Client: The target is a DUF1257 domain-containing protein, with this sequence: MSHFSTLRSKITDAELLKASLRDLGFTVETNTEVRGMGCQRVHADIVAVLDGSYDIGWVHNEDGTYSIVADLWGVARKHNLAELMTSVNQKYAVQQTLSAVAKRPGLQNANIQVKVRG

The starting minibinder is: EEVEFSIREAKAIARKLERAAKRGDKKEFRRLLRKLRIKLESMLSRVGGDSEIVSELLEIIQYVANKIEEFEEEEEEEQ

The predicted pose of the binder on its target:
Amino acid sequence: MSHFSTLRSKITDAELLKASLRDLGFTVETNTEVRGMGCQRVHADIVAVLDGSYDIGWVHNEDGTYSIVADLWGVARKHNLAELMTSVNQKYAVQQTLSAVAKRPGLQNANIQVKVRG
Amino acid sequence: EEVEFSIREAKAIARKLERAAKRGDKKEFRRLLRKLRIKLESMLSRVGGDSEIVSELLEIIQYVANKIEEFEEEEEEEQ
């Protein structure tokens, strides 16, 4: 049985995702392996390289969204899972919201609700 | 609603897992851990990636991962 877990997400824009990960300070790689426990590896389209022996990956789905693939139990050894995932979703949602506001210039100063948790 | 019930079940399993660890019951600890992993992965696949419920699930994983580190019998036994 693989130790990798798969999480659904609403992320669809690869460039916004990569930018968000870099803004959080991660090294970002593409089309490479996600490190799991022992020698376990799984392919992902976008990989955030973490300190330690574990990574987090994003795999593109048919419906245009990305699923998150990681050995969550391994990642949890050196990182706070909830904080890490929340940070990524919040960065992505802010950038996605700013992109949407750019299409509607009259909303530039509006207080825009972040939907990273939805 | 069904997700909230499933979270309560996962927390109950985590408490049983902690008790098994405290009494040194390696077999029961491994059994409960396997059961909990299956349940958490099932919930994660259904809930969507960025809900408040996902945050609760990740916190449960975090808590249990700390207990696994204290009780790392399976990784040493793989050799």

Consultant: Every structure and outcome here is computed rather than measured, and each effect comes from comparing predicted interfaces.

Client: Would you expect Ser51→Asp with Ile61→Phe to loosen this binder's hold on the target?

Consultant: Yes, the predicted hold loosens, so the starting design remains the running best. Binder Ile61, on helix 3, nestles against target Leu72, Trp73 and Leu81, while Ser51 has no steady partner. The variant cannot be placed reliably. A phenyl ring may be too bulky there, but the new charge could also be responsible.

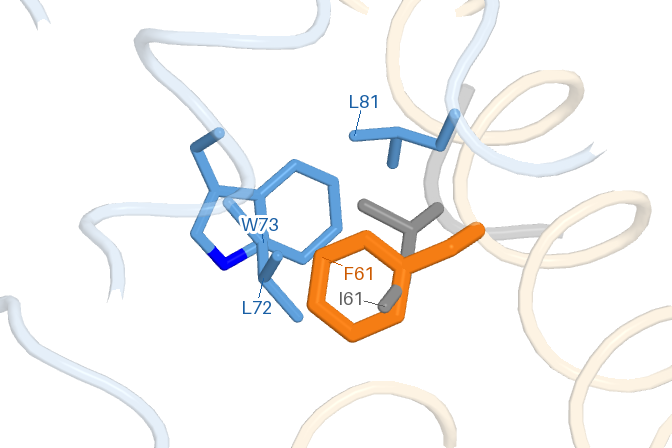
Ile61→Phe, with the old side chain in gray, the new one in orange, and target Leu72, Trp73 and Leu81 in blue. Each close-up shows one of several predicted models, with close polar atoms joined by dashes; a bond that most other predictions lack is treated as absent in the text.

Client: Should Ser55→Ile go into affinity maturation?

Consultant: Yes; it seems to boost predicted binding greatly, and it joins the running best. The serine on helix 3 only grazes target Ala82 and Thr86, whereas isoleucine rests against target Ala82 and Met85. The larger hydrocarbon side chain probably covers greasy surface that serine leaves open.

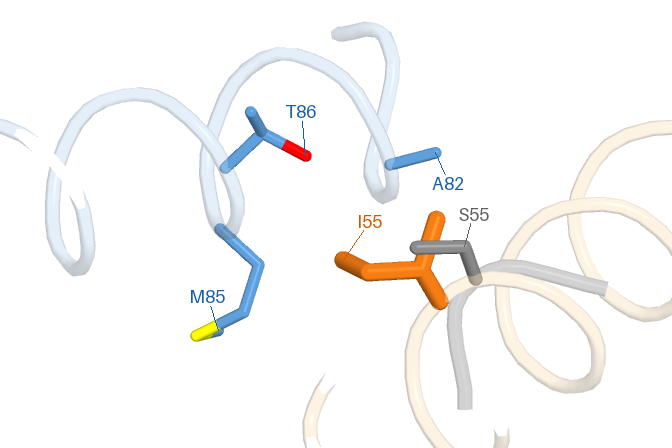
Ser55→Ile beside target Ala82, Met85 and Thr86.

Client: Is the effect of Ser51→Phe with Glu69→Met on affinity positive, negative, or null?

Consultant: Positive in the prediction, and both are carried forward. Binder Ser51 only brushes target Asn89, but phenylalanine lies across target Met85, Thr86 and Asn89. Methionine settles against target Arg77, which the glutamate hardly reaches. Either substitution could help by burying more surface.

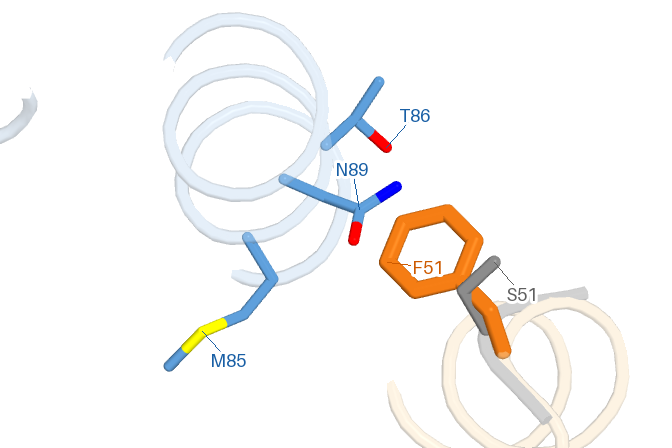
Ser51→Phe beside target Met85, Thr86 and Asn89.

Client: Say whether Leu58→Gly raises binding.

Consultant: It doesn't; it lowers predicted binding sharply, so Leu58 stays. That leucine sits among target Leu72, Leu81 and Met85, and without it no dependable binding arrangement emerges. Glycine presumably leaves a hole in this hydrophobic cluster and may also destabilize helix 3.

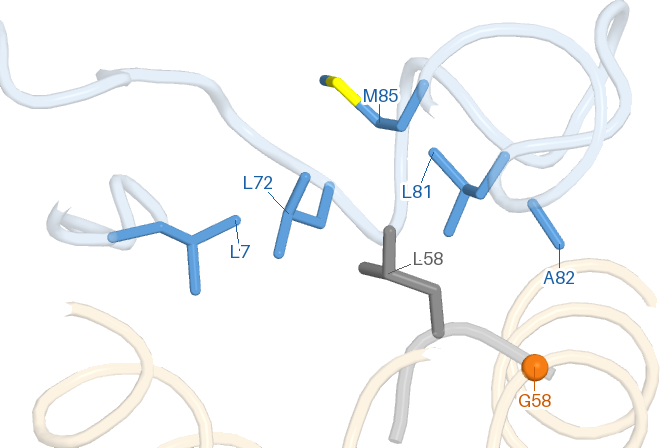
Leu58→Gly, overlaid on the earlier design's pose, with target Leu7, Leu72, Leu81, Ala82 and Met85.

Client: Would you expect Leu44→Lys to loosen the hold?

Consultant: Yes, the modelled hold loosens greatly, and the running best stands. Binder Leu44, on helix 2, leans on target Leu7. Lysine keeps that contact and hydrogen-bonds to target Ser5, but binder Glu41 loses its own bond to that serine. The exchange probably cannot repay the cost of putting a charge beside a nonpolar side chain.

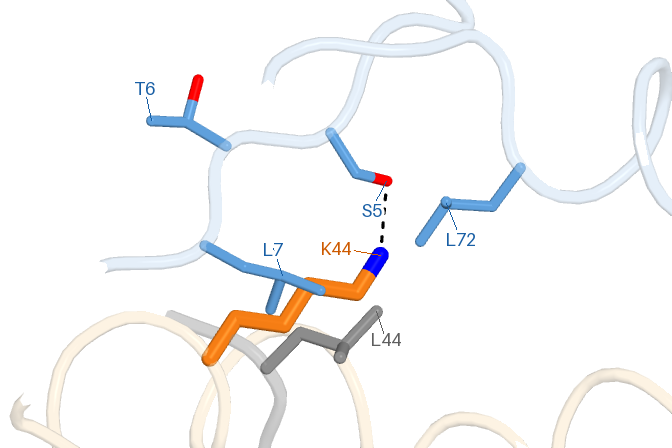
Leu44→Lys beside target Ser5, Thr6, Leu7 and Leu72.

Client: Should Val47→Glu, Gln62→Leu and Asn66→Phe go in together?

Consultant: No; they seem to undermine predicted binding severely, leaving the binder's position uncertain. Binder Val47 and Asn66 make little or no contact, but Gln62 hydrogen-bonds to the backbone of target Ala76, His79 and Leu81. Leucine's side chain cannot form those bonds, which makes it the likeliest cause, though it is not tried alone.

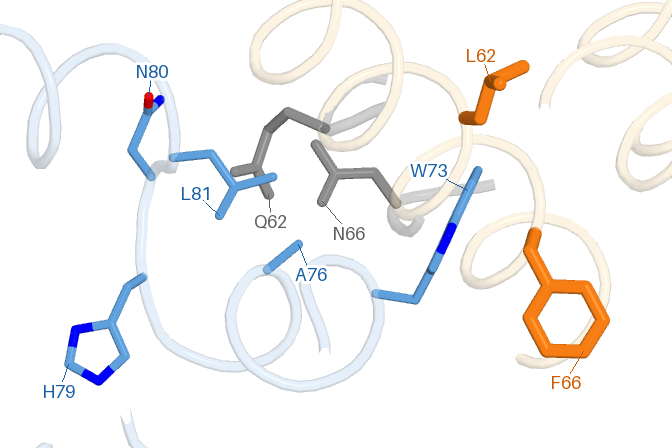
Gln62→Leu and Asn66→Phe, overlaid on the earlier design's pose, with target Trp73, Ala76, His79, Asn80 and Leu81.

Client: Is Leu58→Asp with Glu72→Phe positive, negative, or null for affinity?

Consultant: Strongly negative, as computed, and neither is kept. No trustworthy complex emerges. Aspartate would put a charge among target Leu72, Leu81 and Met85, and phenylalanine cannot form the salt bridge that binder Glu72 makes with target Arg77. Both could hurt.

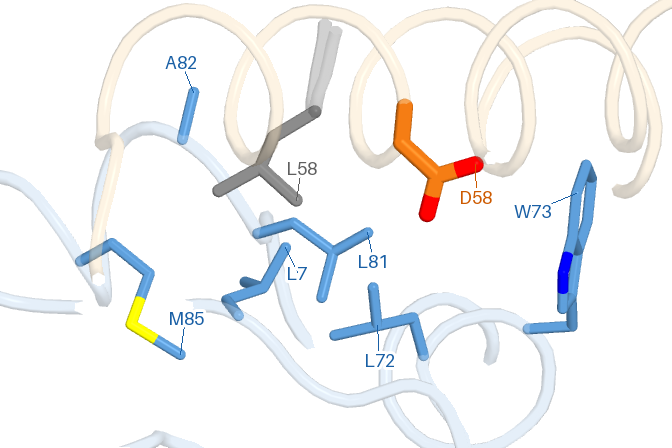
Leu58→Asp, overlaid on the earlier design's pose, with target Leu7, Leu72, Leu81 and Met85.

Client: Say whether Arg37→Ile, Leu44→Gln and Phe51→His raise binding.

Consultant: They don't; expected binding falls steeply, so the running best is unchanged. Isoleucine touches target Trp73, as arginine does. Glutamine stays on target Leu7 and hydrogen-bonds to target Ser5, while histidine bonds to target Asn89 but gives up target Met85 and Thr86. The set suggests that new hydrogen bonds need not make up for lost hydrophobic coverage.

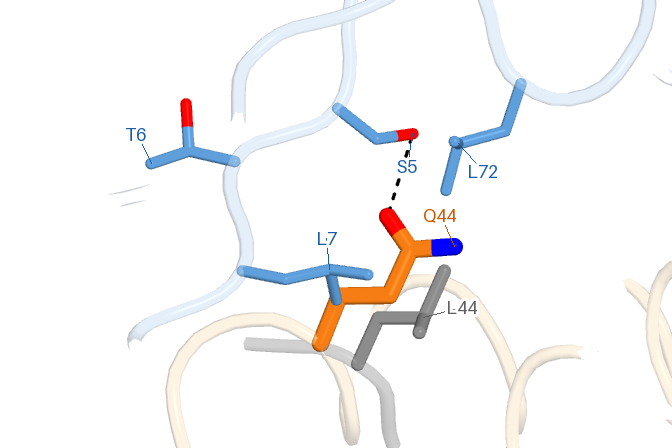
Leu44→Gln beside target Ser5, Thr6, Leu7 and Leu72.

Client: Would you expect Leu58→Ala to weaken the binder's grip?

Consultant: Yes, the predicted grip is far weaker, and leucine stays. Alanine touches target Leu81 and Ala82 but no longer reaches target Leu72 or Met85. Since alanine suits a helix well, missing bulk looks like a better explanation for the glycine result than flexibility alone.

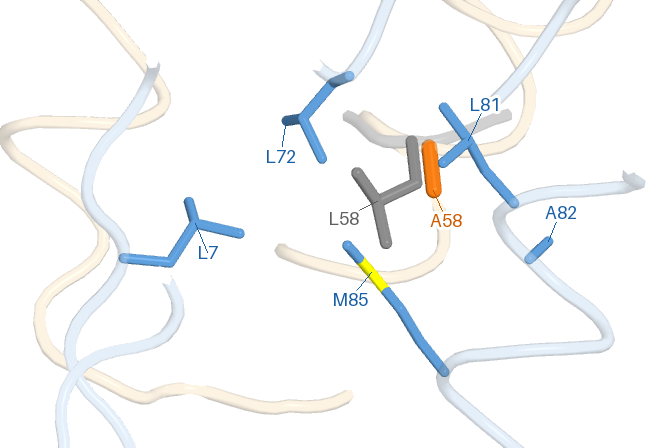
Leu58→Ala beside target Leu7, Leu72, Leu81, Ala82 and Met85.

Client: Should Lys35→Glu, Leu44→Ile and Val54→Gln go into affinity maturation?

Consultant: Yes; they seem to boost modelled binding, and all enter the running best. Isoleucine keeps target Leu7 and adds target Leu72. Where valine only skims target Leu7, glutamine lies against it and hydrogen-bonds to the backbone of target Arg8. Binder position 35 has no steady contact either way, so the other substitutions probably matter more, even though binder Phe51 slips off target Thr86.

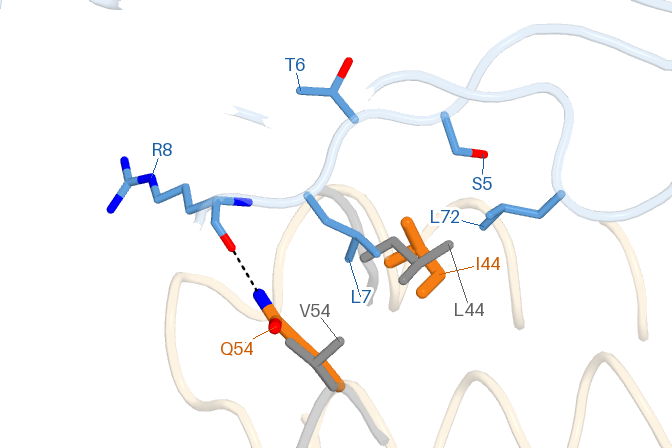
Leu44→Ile and Val54→Gln beside target Ser5, Thr6, Leu7, Arg8 and Leu72.

Client: Is the effect of Ile44→Asp, Phe51→Leu and Leu58→Val positive, negative, or null?

Consultant: Very negative for predicted affinity, so none is kept. Aspartate gains a bond to the backbone of target Arg8 but leaves target Leu72. Valine loses target Leu7 and Leu72, while the new leucine still meets target Asn89. A thinner hydrophobic core with a charge beside it is a plausible cause.

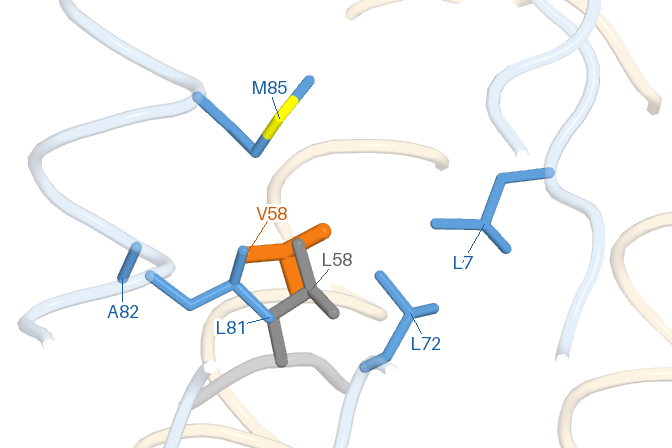
Leu58→Val beside target Leu7, Leu72, Leu81, Ala82 and Met85.

Client: Say whether Gln54→Asp with Glu72→Asp raises binding.

Consultant: It doesn't; computed binding drops a long way, and the running best stands. Binder Asp54 loses both the contact with target Leu7 and the bond to target Arg8, and binder Leu58 parts from target Leu7 and Leu72. Binder Asp72 keeps the salt bridge to target Arg77, so suspicion falls mainly on position 54.

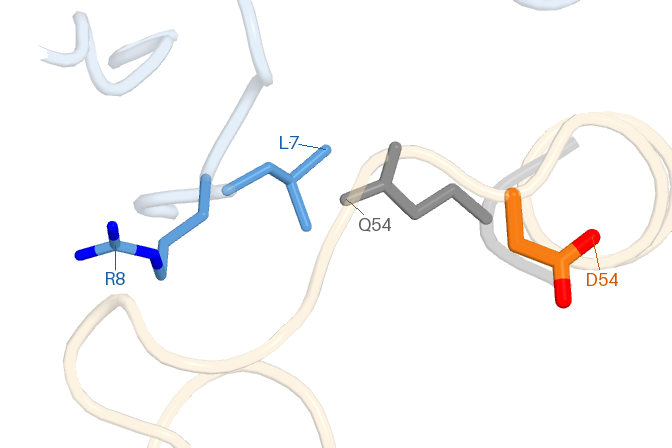
Gln54→Asp beside target Leu7 and Arg8.

Client: Would you expect Arg37→Phe with Ile55→Glu to loosen the hold?

Consultant: Yes, it is predicted to loosen greatly, and both are dropped. Phenylalanine keeps target Trp73 and adds target Met1 and Leu72, but binder Leu40 and Glu41 lose their contacts with that tryptophan. Glutamate leaves target Ala82 and only grazes target Thr86. The ring may displace its neighbours, or the charge may spoil a nonpolar contact.

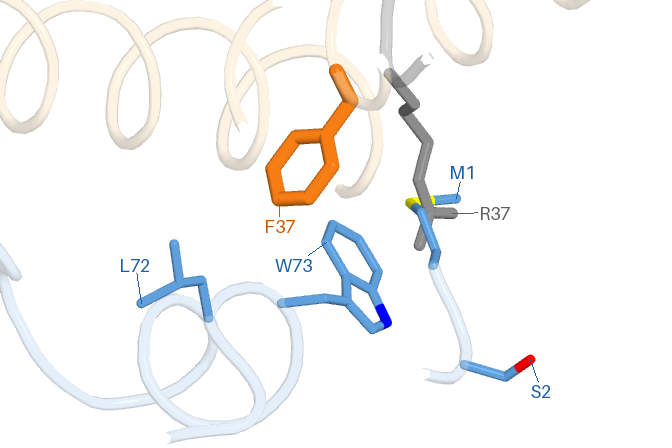
Arg37→Phe beside target Met1, Ser2, Leu72 and Trp73.

Client: Should Gly49→Ile, Glu59→Lys and Tyr63→Phe go in?

Consultant: Yes; they seem to improve predicted binding, and all join the running best. Binder Gly49, in a loop, scarcely meets the target, whereas isoleucine lies along target Arg8, Ser9 and Lys10. Binder position 59 touches target Ala82 before and after, and position 63 has no steady partner. The added loop contact is the most visible explanation, though this round does not isolate it.

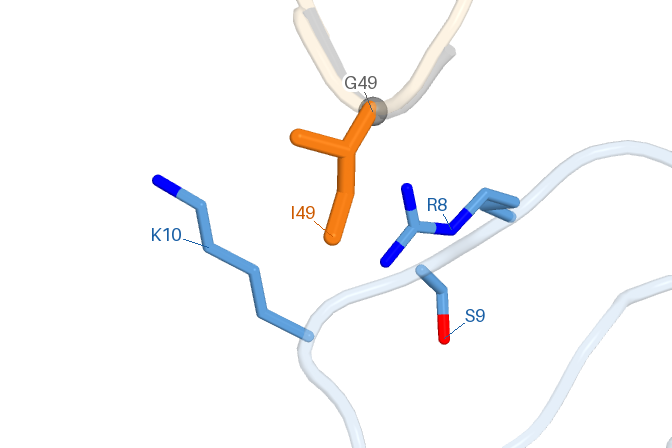
Gly49→Ile beside target Arg8, Ser9 and Lys10.

Client: Is Glu72→Asp on its own positive, negative, or null for affinity?

Consultant: Negative, as modelled, so glutamate stays. The salt bridge to target Arg77 disappears. Aspartate does form that bridge in the earlier round with Gln54→Asp, so its shorter reach probably makes the pairing less dependable without ruling it out.

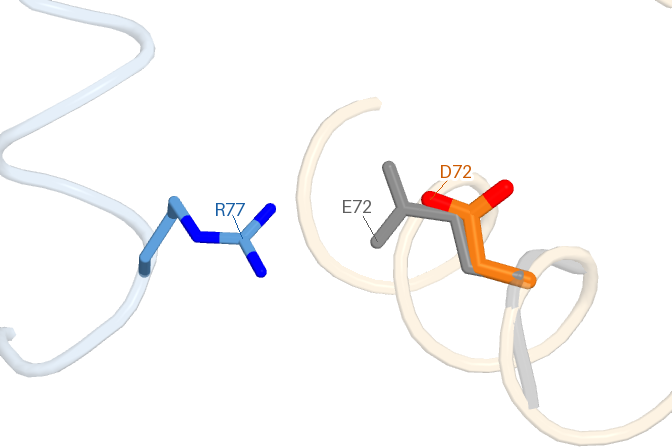
Glu72→Asp beside target Arg77.

Client: Say whether Gln62→Asn with Ala65→Met raises binding.

Consultant: It doesn't; predicted binding is about flat, and neither is adopted. Asparagine preserves the bonds to the backbone of target Ala76, His79 and Leu81. Methionine keeps alanine's contact with target Trp73 and adds target Ala76 and Arg77. The contacts don't explain why that brings no gain.

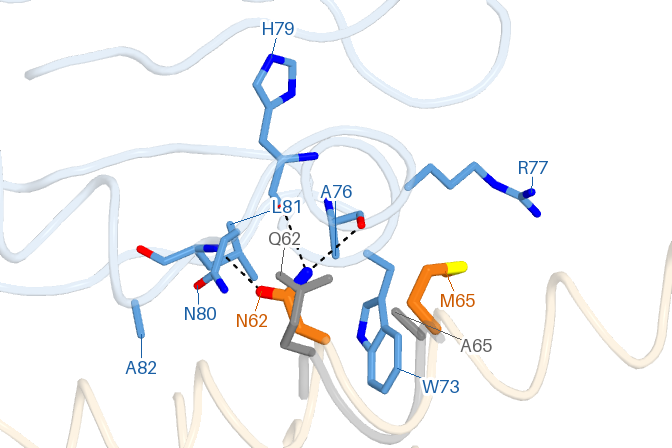
Gln62→Asn and Ala65→Met beside target Trp73, Ala76, Arg77, His79, Asn80 and Leu81.

Client: Would you expect Ile49→Met, Phe51→Met and Glu72→Gln to loosen the hold?

Consultant: Yes, the computed hold loosens, and the running best stands. Binder Met49 covers the same target stretch as isoleucine, but Met51 loses target Met85 while keeping target Asn89. Neutral glutamine cannot form a salt bridge and hardly reaches target Arg77. Either loss could account for the decline.

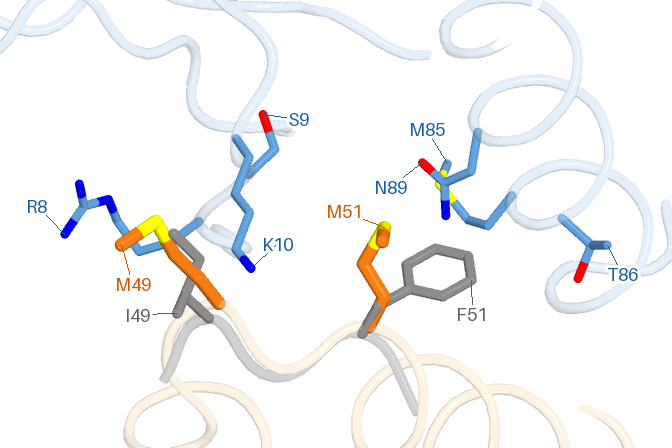
Ile49→Met and Phe51→Met beside target Arg8, Ser9, Lys10, Met85, Thr86 and Asn89.

Client: Should Lys11→Arg, Gln62→Asn and Glu76→Ala go into affinity maturation?

Consultant: Optional; predicted binding seems unaffected, and the running best goes without them. Binder positions 11 and 76 have no steady target contact before or after. Asparagine again makes the same backbone bonds as glutamine, suggesting that the amide matters more here than side-chain length.

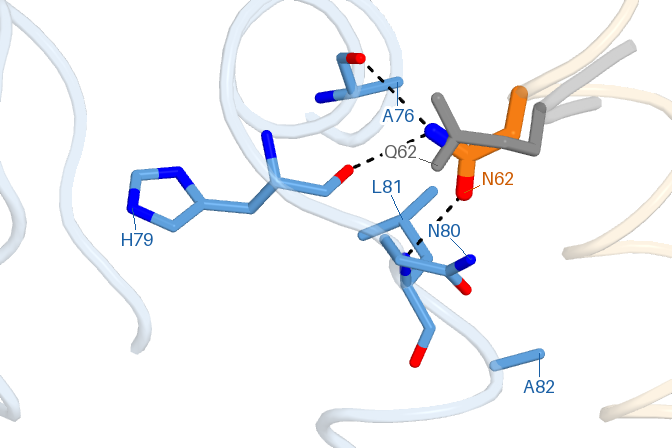
Gln62→Asn beside target Ala76, His79, Asn80, Leu81 and Ala82.

Client: Is the effect of Gly48→Gln, Ile61→Met and Val64→Tyr positive, negative, or null?

Consultant: Strongly negative for expected affinity, so none is kept. Binder Ile61 and Val64 both press on target Trp73, while Gly48 only brushes target Arg8. The variant finds no reliable placement, so the cause is uncertain. Longer side chains may crowd the tryptophan, or the loop may need glycine's flexibility.

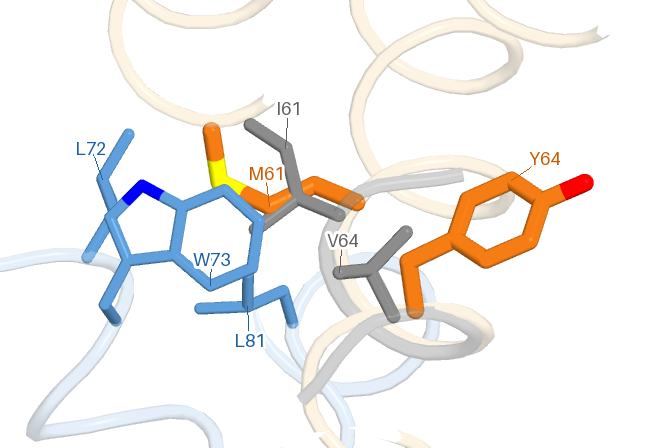
Ile61→Met and Val64→Tyr beside target Leu72, Trp73 and Leu81.

Client: Which design comes out best overall?

Consultant: The one carrying Lys35→Glu, Leu44→Ile, Gly49→Ile, Ser51→Phe, Val54→Gln, Ser55→Ile, Glu59→Lys, Tyr63→Phe and Glu69→Met. It is predicted to bind far better than the starting design, with a confidently modelled interface.

Its sequence is: EEVEFSIREAKAIARKLERAAKRGDKKEFRRLLRELRIKLESMISRVGIDFEIQIELLKIIQFVANKIMEFEEEEEEEQ

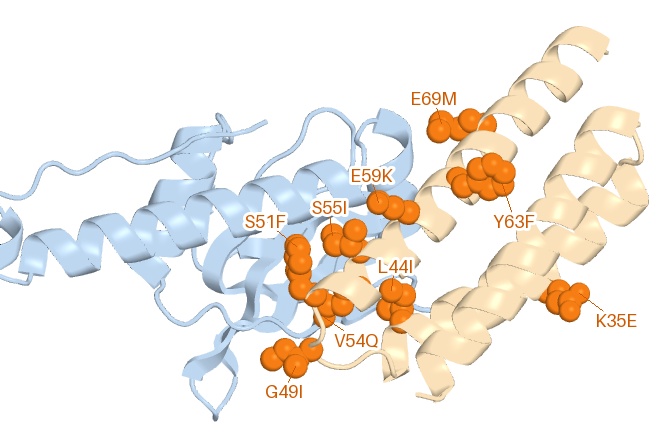
The whole final complex, with the target in pale blue, the binder in pale orange, and side chains that differ from the start as orange spheres.

Client: What does this target want from a binder?

Consultant: The predictions favor a well-filled hydrophobic centre on binder helices 2 and 3. The clearest evidence is for leucine at 58, facing target Leu7, Leu72, Leu81 and Met85, and isoleucine at 55, over target Ala82. Binder position 44 suits leucine or isoleucine. Binder Ile49, Phe51 and Met69 extend the covered surface, although each arrives with other substitutions. Around target Trp73, the best design retains binder Arg37, Leu40, Glu41, Ile61, Val64, Ala65 and Ile68.

They also favor polar groups with a definite partner: glutamine at binder position 54 and either glutamine or asparagine at 62, bonding to the target's backbone, and glutamate at 72, reaching target Arg77.

They disfavor shrinking binder Leu58, putting a charge at 44 and shortening Glu72. On the weaker evidence of combined substitutions, they also disfavor acidic residues at 54, 55 or 58, losing the amide at 62, and longer or bulkier side chains at 61 and 64.